Engineer: The surface this nanobody covers is mostly helix, with a loop alongside, on a BadM/Rrf2 family transcriptional regulator from Alphaproteobacteria.

The target sequence is: MKRNSRLSLALHTLGHMAGAPDKLRTSADIADHAGTNPVVVRRVLGRLREAGLLISEKGHAGGWRLARAPQSITLADVYLALDESLVASVESDDVPSCSVEHALHRRVSSVMKDIEQSLIERLGETTISEVRGLPS

The starting binder is: QVQLQESGGGLVQPGGSLRLSCAASGSISSILLPGWYRQTPGNQRELVATIYSRGRTNYADSLKGRFTISRENAENTVYLQMNSLKPEDTAIYYCKYYIWSGSGGHRGYWGQGTQVTVSS

Here is the predicted structure of the unmutated complex.
């Protein structure tokens, strides 16, 4: 499901919107272009709307458009709006009874947190205006 | 279980300064991209500033040079220094933290808001 992940859909959609920021796009048109269905699109784009990245307009001519200029929206903004992590967690719900196991879990967890923060930092260096129109 | 508490708001004359702070308490694992937002009645919350873990900042264009965001990681606290305040800066200011849960992804948490009023 890599192609249809929520983050991939969001980035692809916002990248295309950056090229024509004034154009309203229906959930059906977005779904057709992305190879998914309108329910998935509405769910994903709804998260982006809640984060202030999109506006939805209702009615027969309704649709989605950017809420902010493309040069003010970073990839980090999109990533964080979706509350999905690309960094796999090494989390144990079991409290380790062994001091070695505790140390290992703490060390790996620390590394994963550092990676997540570095990912956010790197994504924040790029706006959706910089990636607009890239083919997938 | 995470709680954010803003403080430092209040009434100030035009040209004045305020320093907002936002402290996080509770089960804090990893704080991602904390920031400040503001809202006037009838409008969406708008971005003021965010700060990355290594200190890089992002500001709304209209606020560059007047506001400074900083963070104190040891205390899970983020600050907003607001200088040269204008009546149009009157709003409720909210902090937002994204906290990485590991297995469940990252989750956004909002503070309760602190009122800033700039009036002569």

Analyst: Every structure and outcome here is a computed prediction, untested by experiment. Numbering runs sequentially along each chain, without an antibody scheme. At the start, CDR1 meets the target's L80, K113 and Q117, CDR2 lies around its I120 and E121, and CDR3 reaches the loop carrying its S85. Each mutant is compared with the incumbent, the best design so far.

Engineer: If you try S29D in the binder, what do you anticipate for binding?

Analyst: Essentially no predicted change. This CDR1 serine hydrogen-bonds through its backbone to the target's K113, whereas aspartate rests against that lysine and forms a salt bridge. One polar contact may simply be replacing another of similar worth.

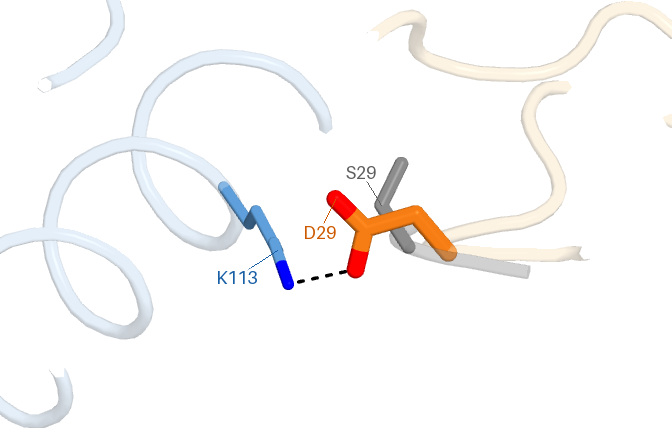
S29D beside the target's K113, with the old side chain gray, the new one orange and target residues blue. These views use one predicted model apiece and draw its polar contacts as dashes; the text goes by what most predictions agree on, which may be fewer bonds.

Engineer: Does the S103N mutant retain less predicted affinity than the incumbent?

Analyst: No, it retains about the same. Either residue at this CDR3 position only grazes the target's S89 and E91. A backbone hydrogen bond appears between binder G104 and target S85, without evident benefit.

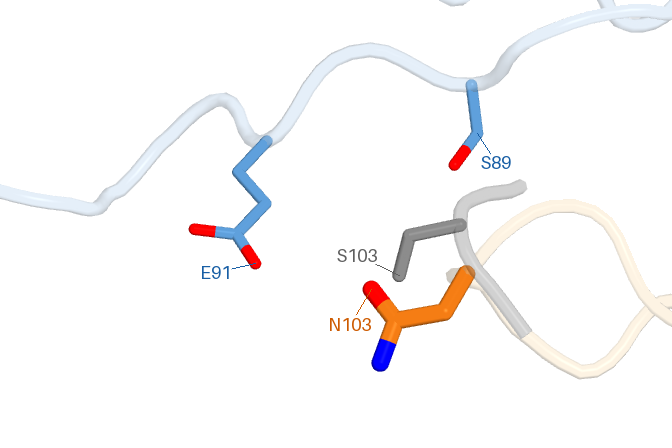
S103N with the target's S89 and E91.

Engineer: Does S29D/G102H do anything to binding at all?

Analyst: Not really, it's predicted to be neutral. This time the aspartate hardly reaches the target's K113. In CDR3, histidine skims the target loop near S89 much as glycine does, so neither substitution adds a firm contact.

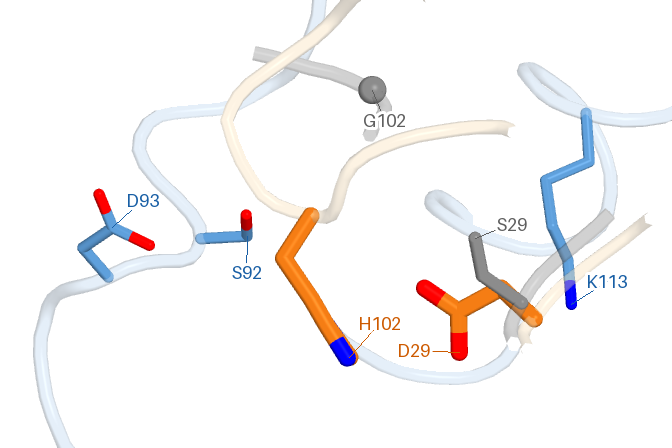
S29D/G102H with the target's S92, D93 and K113, the old binder laid onto the new pose.

Engineer: True or false: compared with the incumbent, S53R changes binding very little.

Analyst: False; predicted binding improves, and S53R is carried forward. The CDR2 serine scarcely reaches the target's Q117 and E121. Arginine lies against Q117 and hydrogen-bonds to it, while its backbone bonds to E121. Binder N58 also gains a hydrogen bond to the backbone of target S72. The longer side chain plausibly spans a gap that serine leaves open.

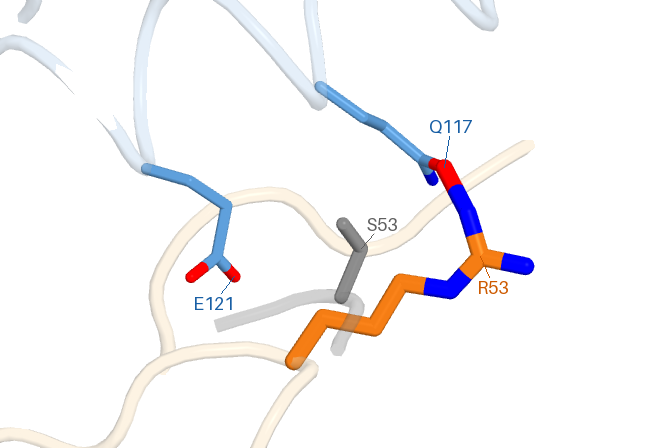
S53R with the target's Q117 and E121.

Engineer: What do you anticipate from S29D on this new incumbent?

Analyst: Essentially no change in modelled binding. Aspartate turns a faint contact with the target's K113 into a salt bridge, but binder H106 loses its hydrogen bond to the backbone of target L80. The cost of stripping water from both charges may cancel their attraction.

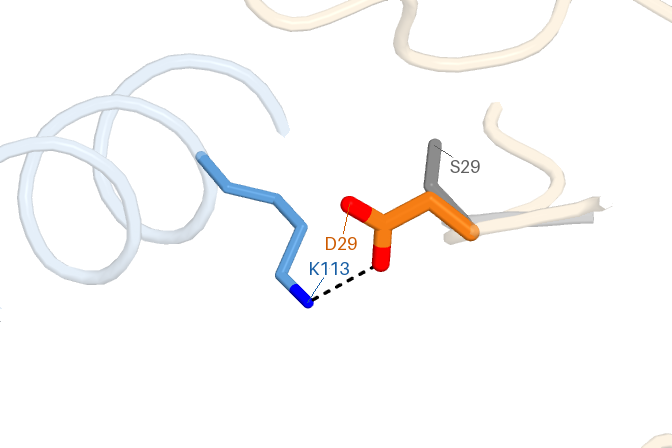
S29D with the target's K113.

Engineer: Is the L33M mutant expected to retain less affinity than the incumbent?

Analyst: Yes, it retains less. Both side chains sit against the target's L80 from CDR1, but the surroundings shift. Binder I31 and W100 gain contacts, while binder S30 loses its bond to target Q117 and binder Y52 lets go of target T74 and A76. Branched leucine may seat the loops better than flexible methionine.

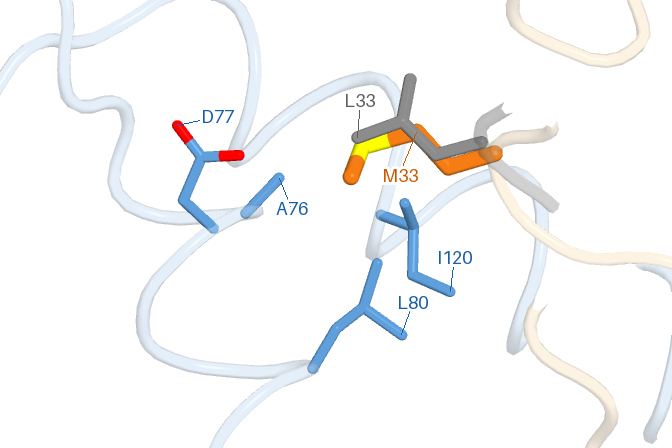
L33M with the target's A76, D77, L80 and I120.

Engineer: Does R53G/W100E do anything to binding?

Analyst: Yes, it weakens it in the prediction. Glycine gives up arginine's hold on the target's Q117 and E121. In CDR3, tryptophan covers the target's M112, K113 and E116, whereas glutamate merely brushes K113 and may be repelled by E116. Binder H106 also loses its bonds to the target backbone. Either substitution could account for the decline.

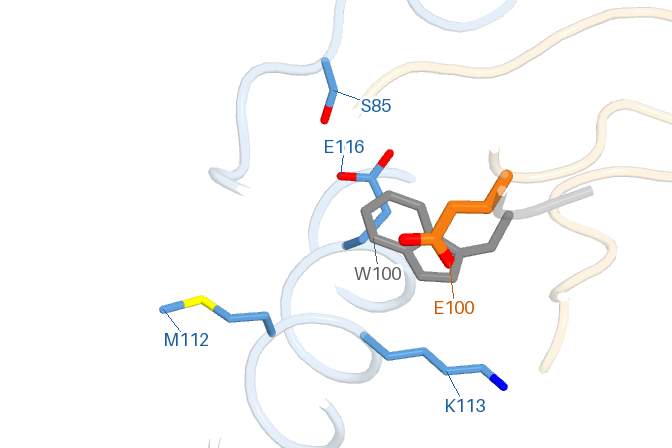
W100E with the target's S85, M112, K113 and E116.

Engineer: True or false: L32F/R56K changes binding very little.

Analyst: False; computed binding deteriorates. Phenylalanine in CDR1 keeps leucine's contacts with the target's E116, Q117 and I120, and adds L80. Lysine in CDR2 keeps the hydrogen bond to the backbone of target G124 but drops the contact with E125. Binder R54 and H106 each lose a hydrogen bond too. The ring may crowd the interface, or lysine may cover too little; this pair can't distinguish them.

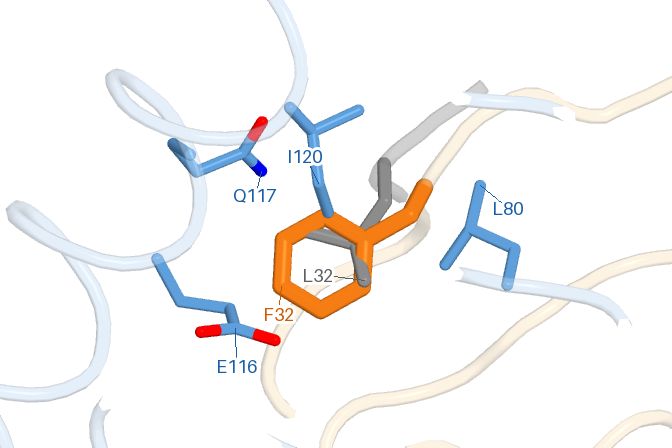
L32F with the target's L80, E116, Q117 and I120.

Engineer: If you try R56E, what outcome do you expect?

Analyst: A decline in predicted binding. Arginine engages the target's G124 backbone and E125, while glutamate finds no lasting contact. It cannot donate a hydrogen bond to a carbonyl, and E125 probably repels it. A new salt bridge from binder R53 to target E121 doesn't compensate.

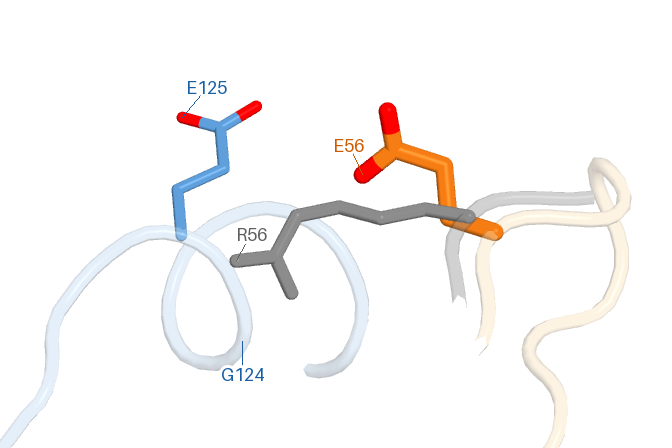
R56E with the target's G124 and E125.

Engineer: Does Y98F/G105E leave less modelled affinity than the incumbent has?

Analyst: No, about the same. Both positions are in CDR3. Phenylalanine leans on the target's L80 just as tyrosine does, which suggests the hydroxyl is dispensable. The glutamate stays at the fringe, near the target's D83 and S85.

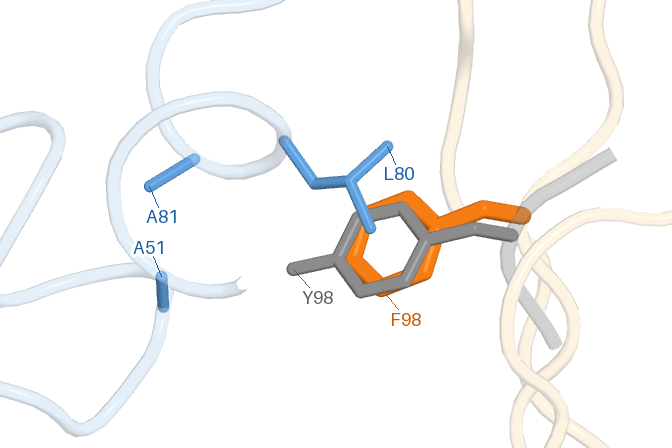
Y98F with the target's A51, L80 and A81.

Engineer: Does G105K affect binding at all?

Analyst: Not really, the prediction is neutral. Lysine only skirts the target's D83 and S85, forming no salt bridge. With glycine and both charges tolerated, this position seems to contribute little.

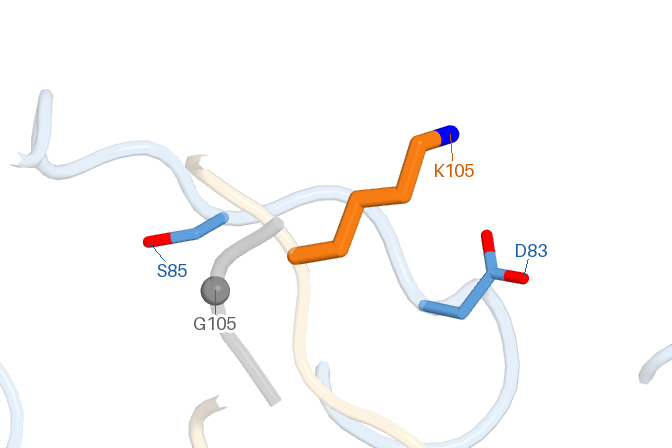
G105K with the target's D83 and S85.

Engineer: True or false: Y98R makes little difference to binding.

Analyst: False; predicted binding deteriorates sharply. Arginine still touches the target's L80, and even adds a hydrogen bond to its backbone and a salt bridge with target D83. However, binder H106 loses its hydrogen bonds to the target's Y79, L80 and E116, bonding to the E84 backbone instead. I infer that an uncharged ring suits this greasy spot, and that arginine disturbs H106.

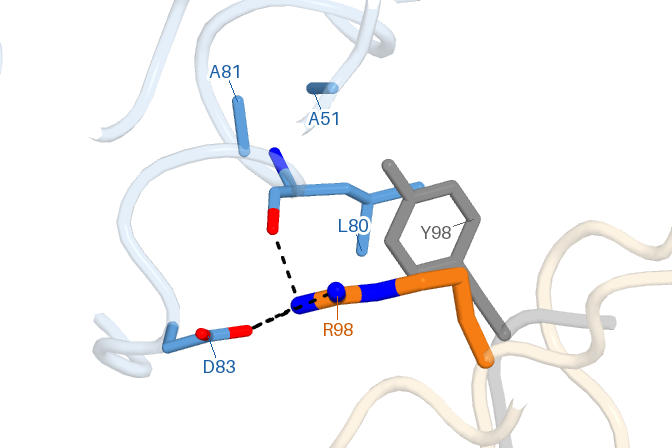
Y98R with the target's A51, L80, A81 and D83.

Engineer: What do you anticipate for Y52F/R53S?

Analyst: A decline in computed binding. In CDR2, phenylalanine preserves the ring's contacts with the target's A76, I120, E121 and G124, but has no hydroxyl to bond to T74. Serine bonds to target E121 while giving up Q117. Undoing S53R could explain the decline alone, so the hydroxyl's value remains uncertain.

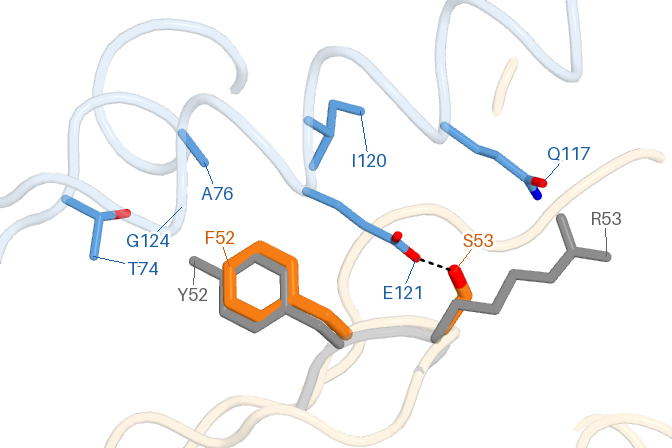
Y52F/R53S with the target's T74, A76, Q117, I120, E121 and G124.

Engineer: Does the S30A/G102V mutant retain less predicted affinity than the incumbent?

Analyst: No, it holds more, and both substitutions join S53R in the incumbent. Alanine in CDR1 stays against the target's K113 and trades a hydrogen bond to Q117 for packing. Where glycine hardly meets the target loop, valine nestles against target V90 and S109 and makes a backbone-to-backbone hydrogen bond with V90. That new foothold is an appealing explanation, but neither substitution appears alone, so the credit belongs to the pair.

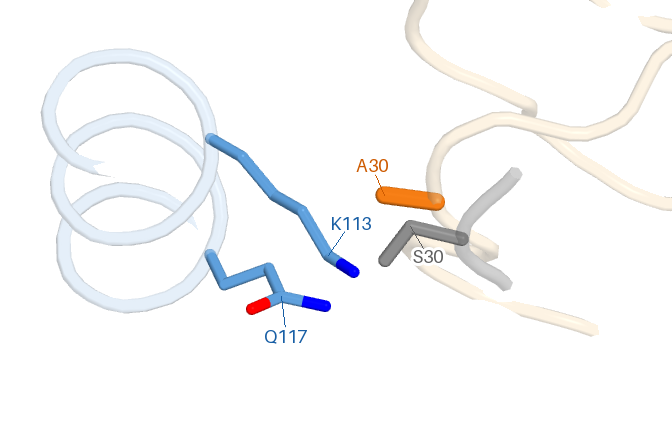
S30A with the target's K113 and Q117.

Engineer: Does Y52L/N58S do anything to binding?

Analyst: Yes, it's predicted to weaken it. Leucine loses tyrosine's bond to the target's T74 and makes only glancing contact around I120 and G124. Serine, shorter than asparagine, loses the bond to the backbone of target S72. Both CDR2 replacements seem to lack reach, though their costs can't be separated.

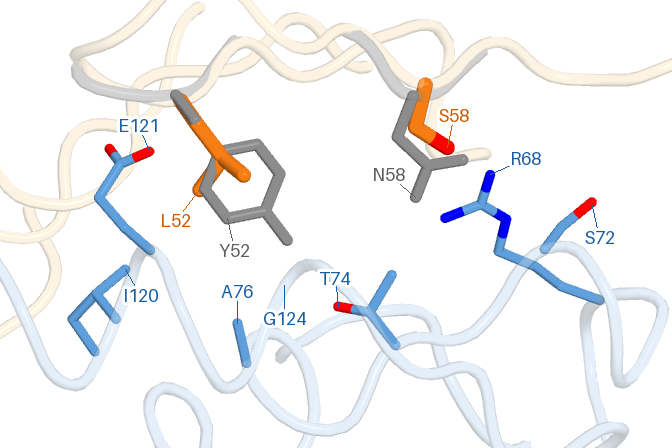
Y52L/N58S with the target's R68, S72, T74, A76, I120, E121 and G124.

Engineer: True or false: against the incumbent, R53S/R54F changes binding very little.

Analyst: False; modelled binding deteriorates. Serine retains only a trace of contact with the target's Q117. Phenylalanine still rests on target E121, but both CDR2 positions lose their backbone hydrogen bonds to it, and binder R56 comes away from target E125. With S53R undone again, phenylalanine's own effect is unclear.

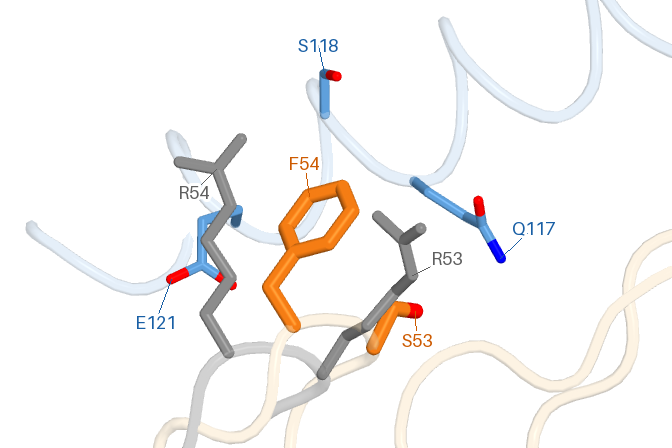
R53S/R54F with the target's Q117, S118 and E121.

Engineer: If you try A30S/Y52H, what outcome do you anticipate?

Analyst: A large decline in predicted binding. Serine recovers its hydrogen bond to the target's Q117. Histidine keeps target I120 but loses T74, A76 and G124, and the binder's framework Q44 loses its bond to the backbone of target L54. The smaller, more polar ring looks the likelier cause, although the reversion at 30 may contribute.

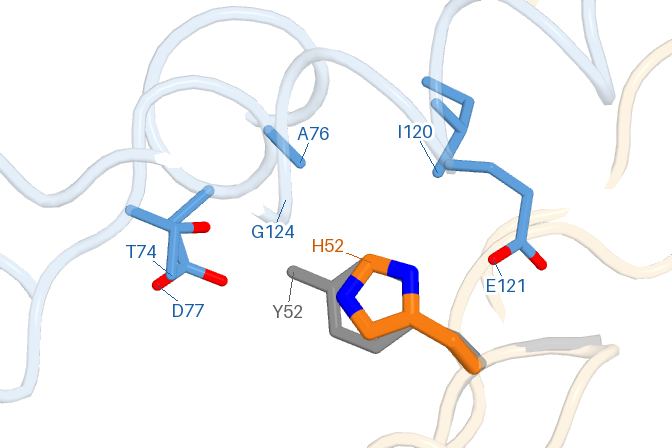
Y52H with the target's T74, A76, D77, I120, E121 and G124.

Engineer: Is the R54K mutant expected to retain less affinity than the incumbent?

Analyst: No, about the same, so the incumbent stands. Lysine lies against the target's E121 and bonds to it through the backbone, as arginine does. Neither contact appears to need arginine's particular tip.

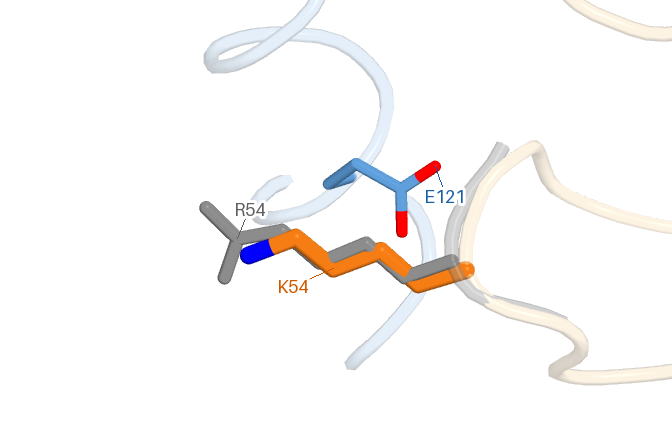
R54K with the target's E121.

Engineer: Which design comes out best overall?

Analyst: The S30A/S53R/G102V mutant. It is predicted to bind far better than the starting design, with moderate confidence in the modelled interface.

Its sequence is: QVQLQESGGGLVQPGGSLRLSCAASGSISAILLPGWYRQTPGNQRELVATIYRRGRTNYADSLKGRFTISRENAENTVYLQMNSLKPEDTAIYYCKYYIWSVSGGHRGYWGQGTQVTVSS

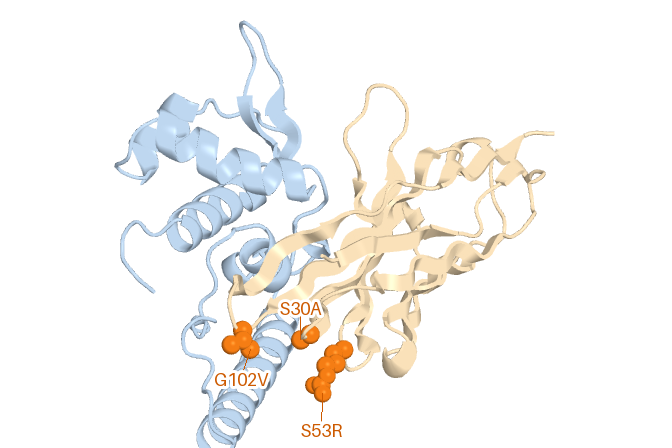
The whole final complex, with the target pale blue, the binder pale orange and the S30A/S53R/G102V side chains as orange spheres.

Engineer: So what does this target want from a binder?

Analyst: The predictions favor nonpolar and aromatic side chains over its helices: binder L33 and a tyrosine or phenylalanine at 98 on target L80, binder L32 by target I120, and binder W100 across target M112, K113 and E116. In CDR2, they favor Y52 between the target's T74 and I120, arginine at 53 on its Q117, arginine at 56 by its G124 and E125, and N58 reaching its S72. They also favor alanine at 30 together with valine at 102, the latter engaging the target loop at V90. The evidence for binder positions 30, 32, 52, 58, 100 and 102 comes only from paired substitutions, so it is less certain.

They disfavor methionine at binder position 33, glutamate at 56 and especially arginine at 98, along with mutants that shrink the rings at 52 or 100. The charged or polar replacements at 29, 54, 103 and 105 bring no predicted gain. Even a new salt bridge needs to be weighed against the contacts lost around it.